Student: A tyrosine sits among the strands of our target, a NUMOD4 domain-containing protein from Peribacillus, offering both an aromatic ring and a hydroxyl. What suits the surface around it?

The target reads: MRENREEKWYPITGYDQKCDISNFGRVRELRGSSYIDITHVQNAGKSYVYLSKDGKNMLKNIAPLQKRFIKEGE

The starting antibody Fv reads: VH: QVQLQESGPGLVKPSETLSLTCTVSGGSISSYSWSWIRQPPGKGLEWIGYIYYSGSTYYNPSLKSRVTISVDTAKNQFSLNLNSVTAADTAVYYCARGLTIKTRNGNRIYGLDVWGQGTPVTVSS VL: DIVMTQSPLSLPVTPGEPASMSCRSSQSLQTRNYILFLDWYLQKPGQSPQLLIYLALFQASGVSDRFSGSGSGTNFTLKISRVEAEDVGVYYCMQSRNDSFTFGPGTKVDIK

Structure prediction before any mutation:
Amino acid sequence: MRENREEKWYPITGYDQKCDISNFGRVRELRGSSYIDITHVQNAGKSYVYLSKDGKNMLKNIAPLQKRFIKEGE
Amino acid sequence: QVQLQESGPGLVKPSETLSLTCTVSGGSISSYSWSWIRQPPGKGLEWIGYIYYSGSTYYNPSLKSRVTISVDTAKNQFSLNLNSVTAADTAVYYCARGLTIKTRNGNRIYGLDVWGQGTPVTVSS
Amino acid sequence: DIVMTQSPLSLPVTPGEPASMSCRSSQSLQTRNYILFLDWYLQKPGQSPQLLIYLALFQASGVSDRFSGSGSGTNFTLKISRVEAEDVGVYYCMQSRNDSFTFGPGTKVDIK
């Protein structure tokens, strides 16, 4: 039986700390004073999210984002 | 390796009902949407409607009064009935599978990723 | 009801050259989460349509990397980096942003 993990959020650099990814792979964006959850899209067995920077939609693969921003062991 | 195959009569008389069935093989009808699309000779594609595997239906407004789409999960099939046909309903009829994505307003459908071969239907006396 | 337009309606091409076509919608196909409910289909002569690009940006399974999609809001582009003879056919865009799906009129791609 695994111990329960607490969800922890880490900023995704390059988005003025408006976008975070969690150790569970969830992504959120700050809009005003509240966060919007960003829906995952599946493609070829991989999960993606759209993020907007400078008015352009950019597609980001979840797995590399988690590896880059989530501390090992979380 | 999901495959879709349309079946039904190729010739239908005016004022009668066009009935088509799409058989799904190599996969289950669950967790997807199922569309009917038609293409009149020499013309573009026209979406007729879709049915969500749960039974919810959505129809092209121009056809809504004449269309019924249904699903039979036990037979792994979905069907089209188009009432009161005229020569304008002559077309190749396709069935197709739609992918789904979860949104805050429920599931949304996209990407018709598997299509049947199409079945030509002529409406003529 | 969302109206879809495509340009050009006819696109003569030469094998080996790049090609590009556009699709416009009367309303935004973009959600608040930036999902783009726009697909591209190719119908080769005598065949069923096949999905090329879904959600504006993703290549469908088995589709050559010569095909790419781009766009946002109401304006979308399909590009072929290097045309091949088997790319001949009619290219349709389709919106699925609401419950009433609408195809564009198609761009017919032919060899010059």

Tutor: That tyrosine is Y50. Antibody residues take a VH or VL label and are numbered sequentially along each chain; unlabelled residues are the target's. Every structure and outcome here is a computed prediction, not a laboratory measurement.

Student: The start has no reliable placement, so its contacts are unknown. What would you expect from VH I101L with VL L55V and VL F58I?

Tutor: Expect weaker binding, likely. These substitutions keep CDR-H3 and CDR-L2 hydrophobic, but the mutant also lacks a dependable pose, so no contacts explain the drop.

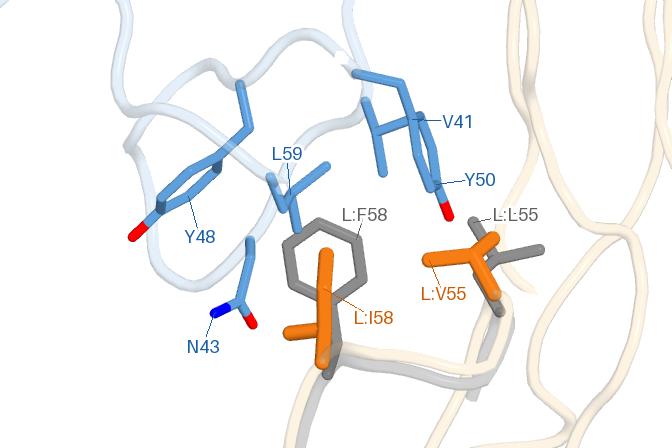
VL F58I and VL L55V near V41, Y48 and Y50, with old side chains gray, new ones orange and target residues blue. Each close-up shows one of several predicted models, with close polar atoms joined by dashes; only those that persist from model to model count as bonds in the text.

Student: Evaluate VL Y34H in CDR-L1, VL Y54F in the framework and VL L57V in CDR-L2: better, worse or equivalent?

Tutor: A worse predicted binder than the start. Two rings lose their hydroxyls and a leucine shrinks, but with placement still uncertain, the cause is unclear.

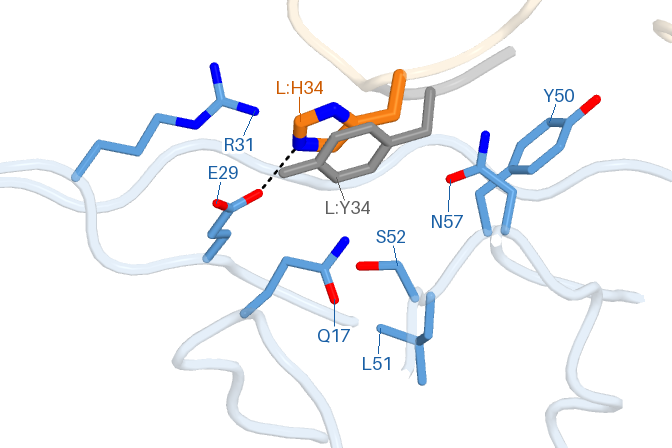
VL Y34H near E29, Y50, S52 and N57.

Student: Pick the word for binding with VL L55Q and VL F58L: stronger or weaker?

Tutor: Weaker, as modelled. CDR-L2 gains an amide and loses a ring, again without a trustworthy structure to interpret. The start remains the working design.

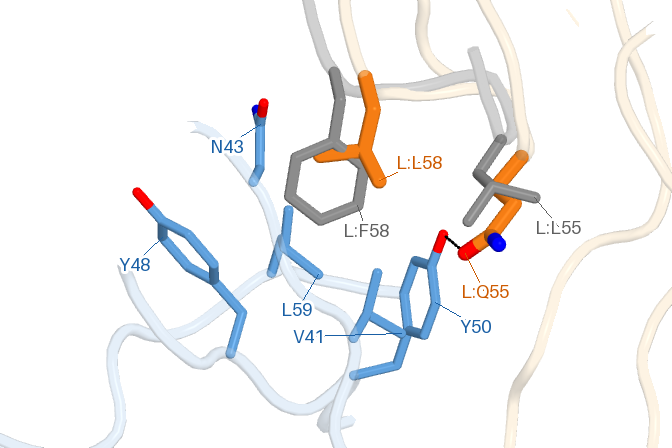
VL F58L and VL L55Q near V41, Y48 and Y50.

Student: Does VH N105K in CDR-H3 with VL N33S in CDR-L1 give the target a stronger partner?

Tutor: Yes, a far stronger predicted partner, and our new working design. A clear pose emerges: VL S33 nestles against I38 and T39, hydrogen-bonding to T39 and to the backbones of D37 and T39. VH K105 makes no consistent contact. A small hydroxyl seems to suit this spot, though neither substitution is tested alone.

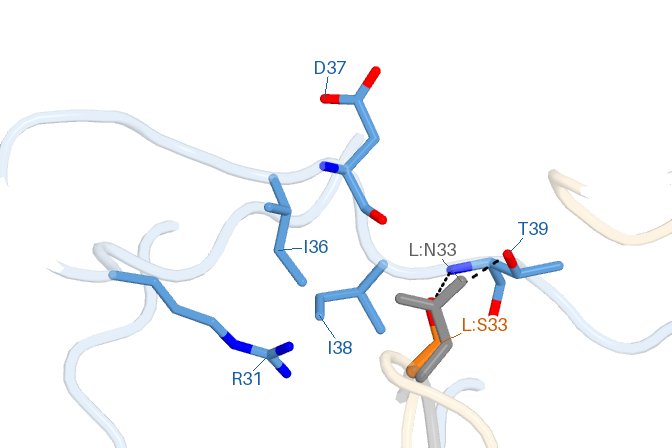
VL N33S beside D37, I38 and T39.

Student: Besides those serine contacts, VL L55 bonds to Y50 through its own backbone, and VL F58 rests against V41, N43, Y48, Y50 and L59. How would VL S33P, VL L55I and VL F58H fare?

Tutor: Likely far worse than the working design, and the pose becomes uncertain. Proline has no hydroxyl or backbone NH to donate, and histidine is more polar than phenylalanine; either could hurt.

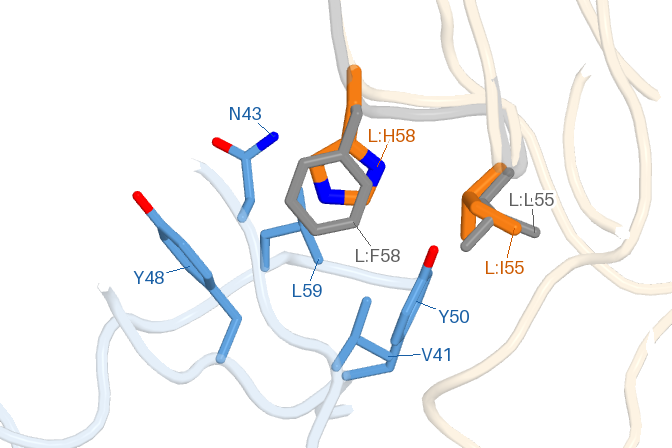
VL F58H and VL L55I overlaid on the earlier pose, near V41, Y50 and L59.

Student: VL Q30 in CDR-L1 hydrogen-bonds to N57, while VH Y58 in CDR-H2 and VH R104 in CDR-H3 have no regular partners. What would you expect from VH Y58N, VH R104T and VL Q30E?

Tutor: Expect stronger binding, probably; all three carry forward. VL E30 keeps the N57 bond, neither VH position gains a contact, and VL S33 loses its bond to D37. The contacts don't explain the gain.

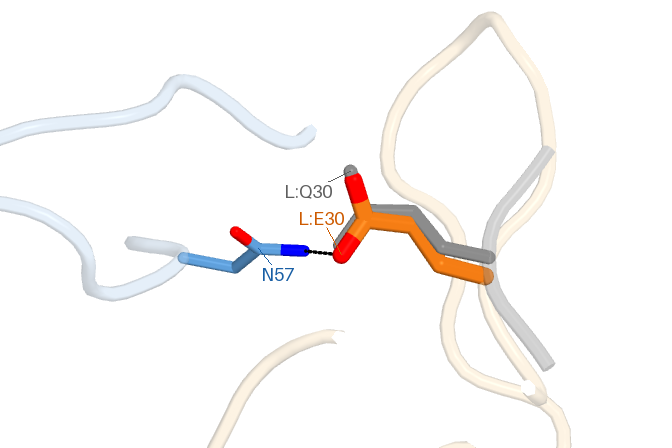
VL Q30E beside N57.

Student: VL S33 still meets I38 and T39, and VL L57 lies against Y50, N57, M58 and L59. Evaluate VL S33K with VL L57I.

Tutor: A far worse predicted binder, with no settled pose. Lysine may be too long for the serine's niche, or isoleucine's branching may disturb the packing.

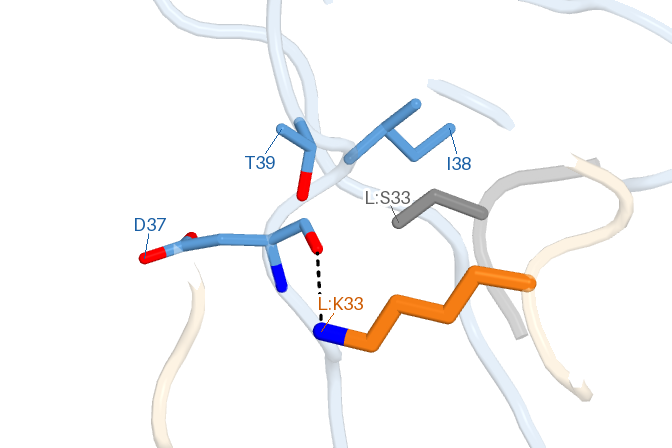
VL S33K beside D37, I38 and T39.

Student: VL L55K and VL F58M replace the residue whose backbone bonds to Y50 and the ring against V41, Y48 and L59. Stronger or weaker?

Tutor: Much weaker, by prediction, and no reliable placement survives. Flexible methionine may poorly replace a flat ring, and lysine brings charge near a largely hydrophobic patch.

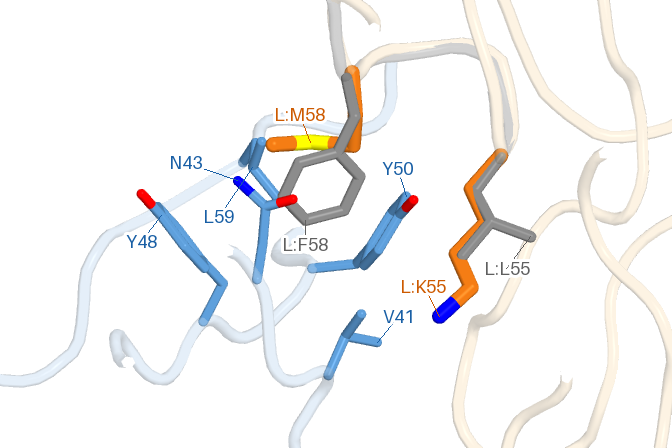
VL F58M and VL L55K overlaid on the earlier pose, near Y48, Y50 and L59.

Student: VL R32 in CDR-L1 bonds through its backbone to R31, putting two positive charges close together. VH Y110 in CDR-H3 has no lasting contact. Does VH Y110G with VL R32L make a stronger partner?

Tutor: Yes, a stronger one as computed, and it becomes the working design. VL L32 keeps the backbone bond without the charge. Relieved repulsion plausibly helps, although framework VL K79 now approaches the similarly charged K56, and the glycine might also contribute by reshaping CDR-H3.

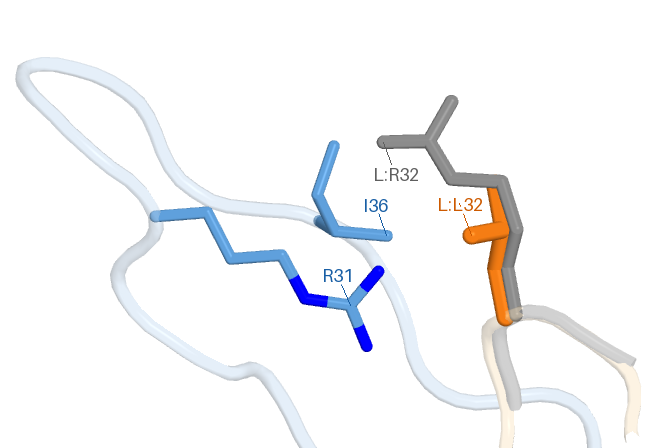
VL R32L near R31 and I36.

Student: In this design's CDR-H3, VH K102 leans on Q42 and VH T104 on H40, each pairing backbone to backbone. Were it to carry VH K102E and VH T104K, how would it fare?

Tutor: Likely worse. VH E102 preserves the Q42 contacts, but VH K104 leaves H40 and only grazes T39, which VH K105 stops touching. Some new packing appears elsewhere and VL K79 no longer sits near K56, but losing H40 may outweigh that.

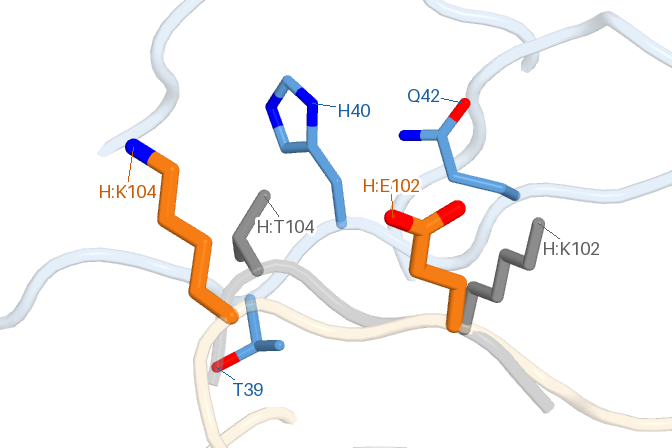
VH K102E and VH T104K near T39, H40 and Q42.

Student: VL Y34 hydrogen-bonds to E29, sits against E29, Y50, S52 and N57, and bonds to N57 through its backbone. VL Y54 bonds to N43, and VL L55 to Y50. What would you expect from VL Y34F, VL Y54W and VL L55A?

Tutor: Expect far weaker binding. VL F34 shifts to R31, I36 and I38, while VL W54 touches V41 and N43 without a hydrogen bond. VL A55 keeps the backbone bond, but VL E30 and VL S33 both lose contacts. The missing tyrosine hydroxyls may be what holds this arrangement together.

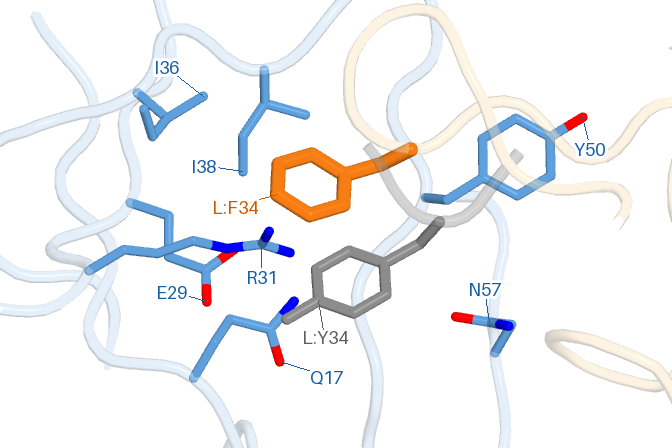
VL Y34F among E29, R31, I36, I38 and Y50.

Student: Evaluate VL Y34W, replacing that partner of E29, with VL L36S, replacing a CDR-L1 leucine that rests on Y50 and N57.

Tutor: A worse binder, as modelled. Tryptophan retains the bonds to E29 and N57, but VL S36 merely brushes Y50 and N57. Framework bonds from VL G71 to N57 and VL S72 to G55 also disappear. Lost leucine packing is a plausible cause, though the larger ring could share the blame.

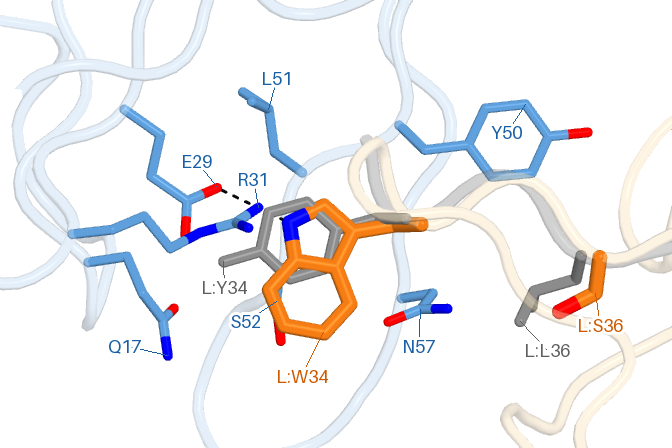
VL Y34W and VL L36S near E29, Y50 and N57.

Student: VL Y34G, VL Y54R and VL L55G change the partners of E29, N43 and Y50 respectively. Stronger or weaker?

Tutor: Far weaker in the prediction, with no credible pose. The glycines strip away side chains and probably loosen both loops, while arginine may not reproduce the tyrosine's fit.

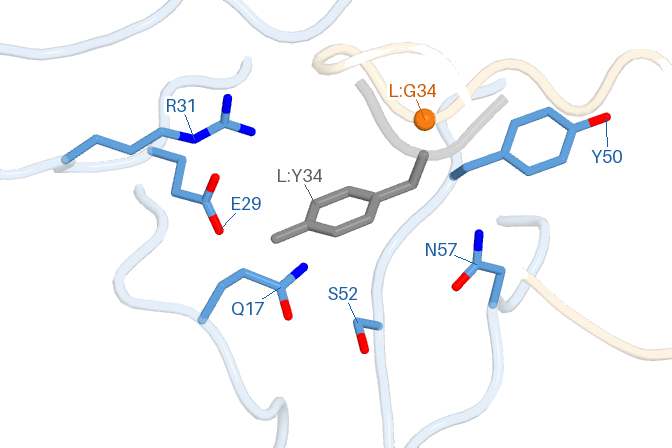
VL Y34G overlaid on the earlier pose, near E29, Y50 and N57.

Student: VH Y53 and VH S56 in CDR-H2 make no persistent contact. Do VH Y53F and VH S56T give a stronger partner?

Tutor: No, a roughly equivalent predicted one, so the working design stays. Neither new residue engages the target, presumably why these mild substitutions matter little.

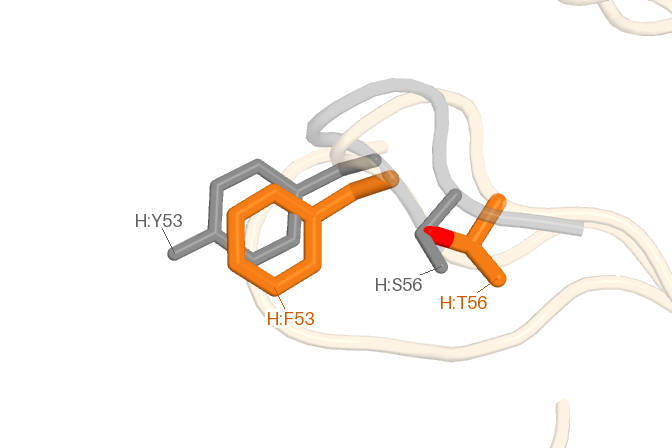
VH Y53F and VH S56T, with no target residue close enough to draw.

Student: VH T104 holds H40, VL L32 bonds to R31, and VL F58 covers the patch around Y48 and Y50. How would VH T104V, VL L32V and VL F58K fare?

Tutor: Likely far worse, without a dependable placement. Lysine would put charge on a mostly hydrophobic surface, and VH V104 lacks threonine's hydroxyl for bonding to H40's backbone. Either might contribute.

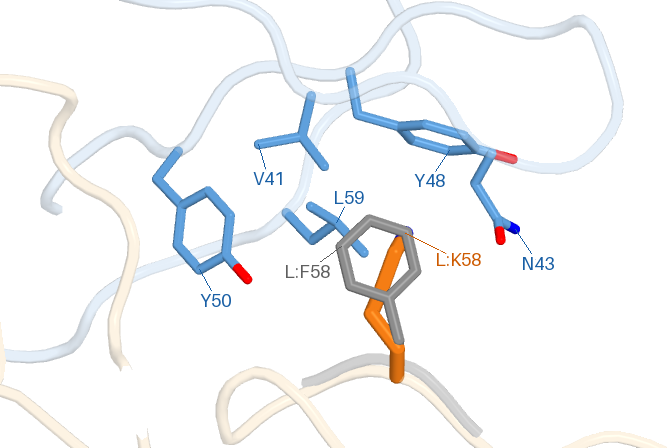
VL F58K overlaid on the earlier pose, near V41, Y48, Y50 and L59.

Student: Which design comes out best overall?

Tutor: The one carrying VH Y58N, VH R104T, VH N105K and VH Y110G with VL Q30E, VL R32L and VL N33S. It is predicted to bind far better than the start, with a confidently modelled interface.

Its sequence is: VH: QVQLQESGPGLVKPSETLSLTCTVSGGSISSYSWSWIRQPPGKGLEWIGYIYYSGSTNYNPSLKSRVTISVDTAKNQFSLNLNSVTAADTAVYYCARGLTIKTTKGNRIGGLDVWGQGTPVTVSS VL: DIVMTQSPLSLPVTPGEPASMSCRSSQSLETLSYILFLDWYLQKPGQSPQLLIYLALFQASGVSDRFSGSGSGTNFTLKISRVEAEDVGVYYCMQSRNDSFTFGPGTKVDIK

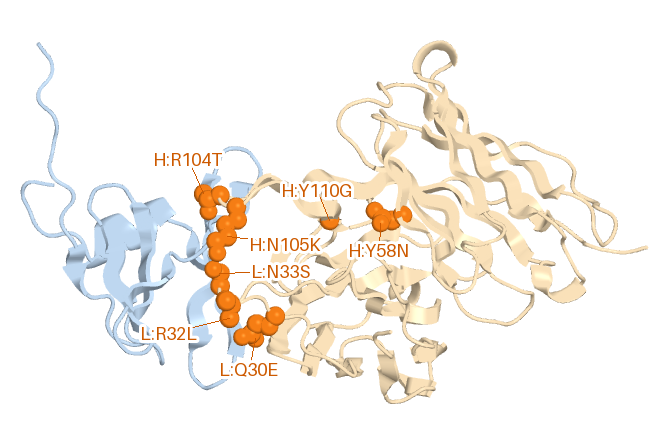
The final complex, with the target pale blue, the binder pale orange and side chains differing from the start as orange spheres.

Student: So what does this target want from a binder?

Tutor: The predictions favor hydrophobic side chains around Y50: VL I35, VL L36, VL L57 and the ring of VL F58. Nearby, they favor hydrogen-bonding groups: small VL S33 at T39, aromatic VL Y34 at E29, VL Y54 at N43 and VL E30 at N57. CDR-H3 adds backbone pairing, VH K102 with Q42 and VH T104 with H40.

Because substitutions come in groups, each preference is an inference. Still, the predictions favor avoiding positive charge beside R31, proline or lysine at VL 33, loss of the hydrogen-bond donor at VL 34, a small polar residue at VL 36, and replacement of VL F58 or VH T104.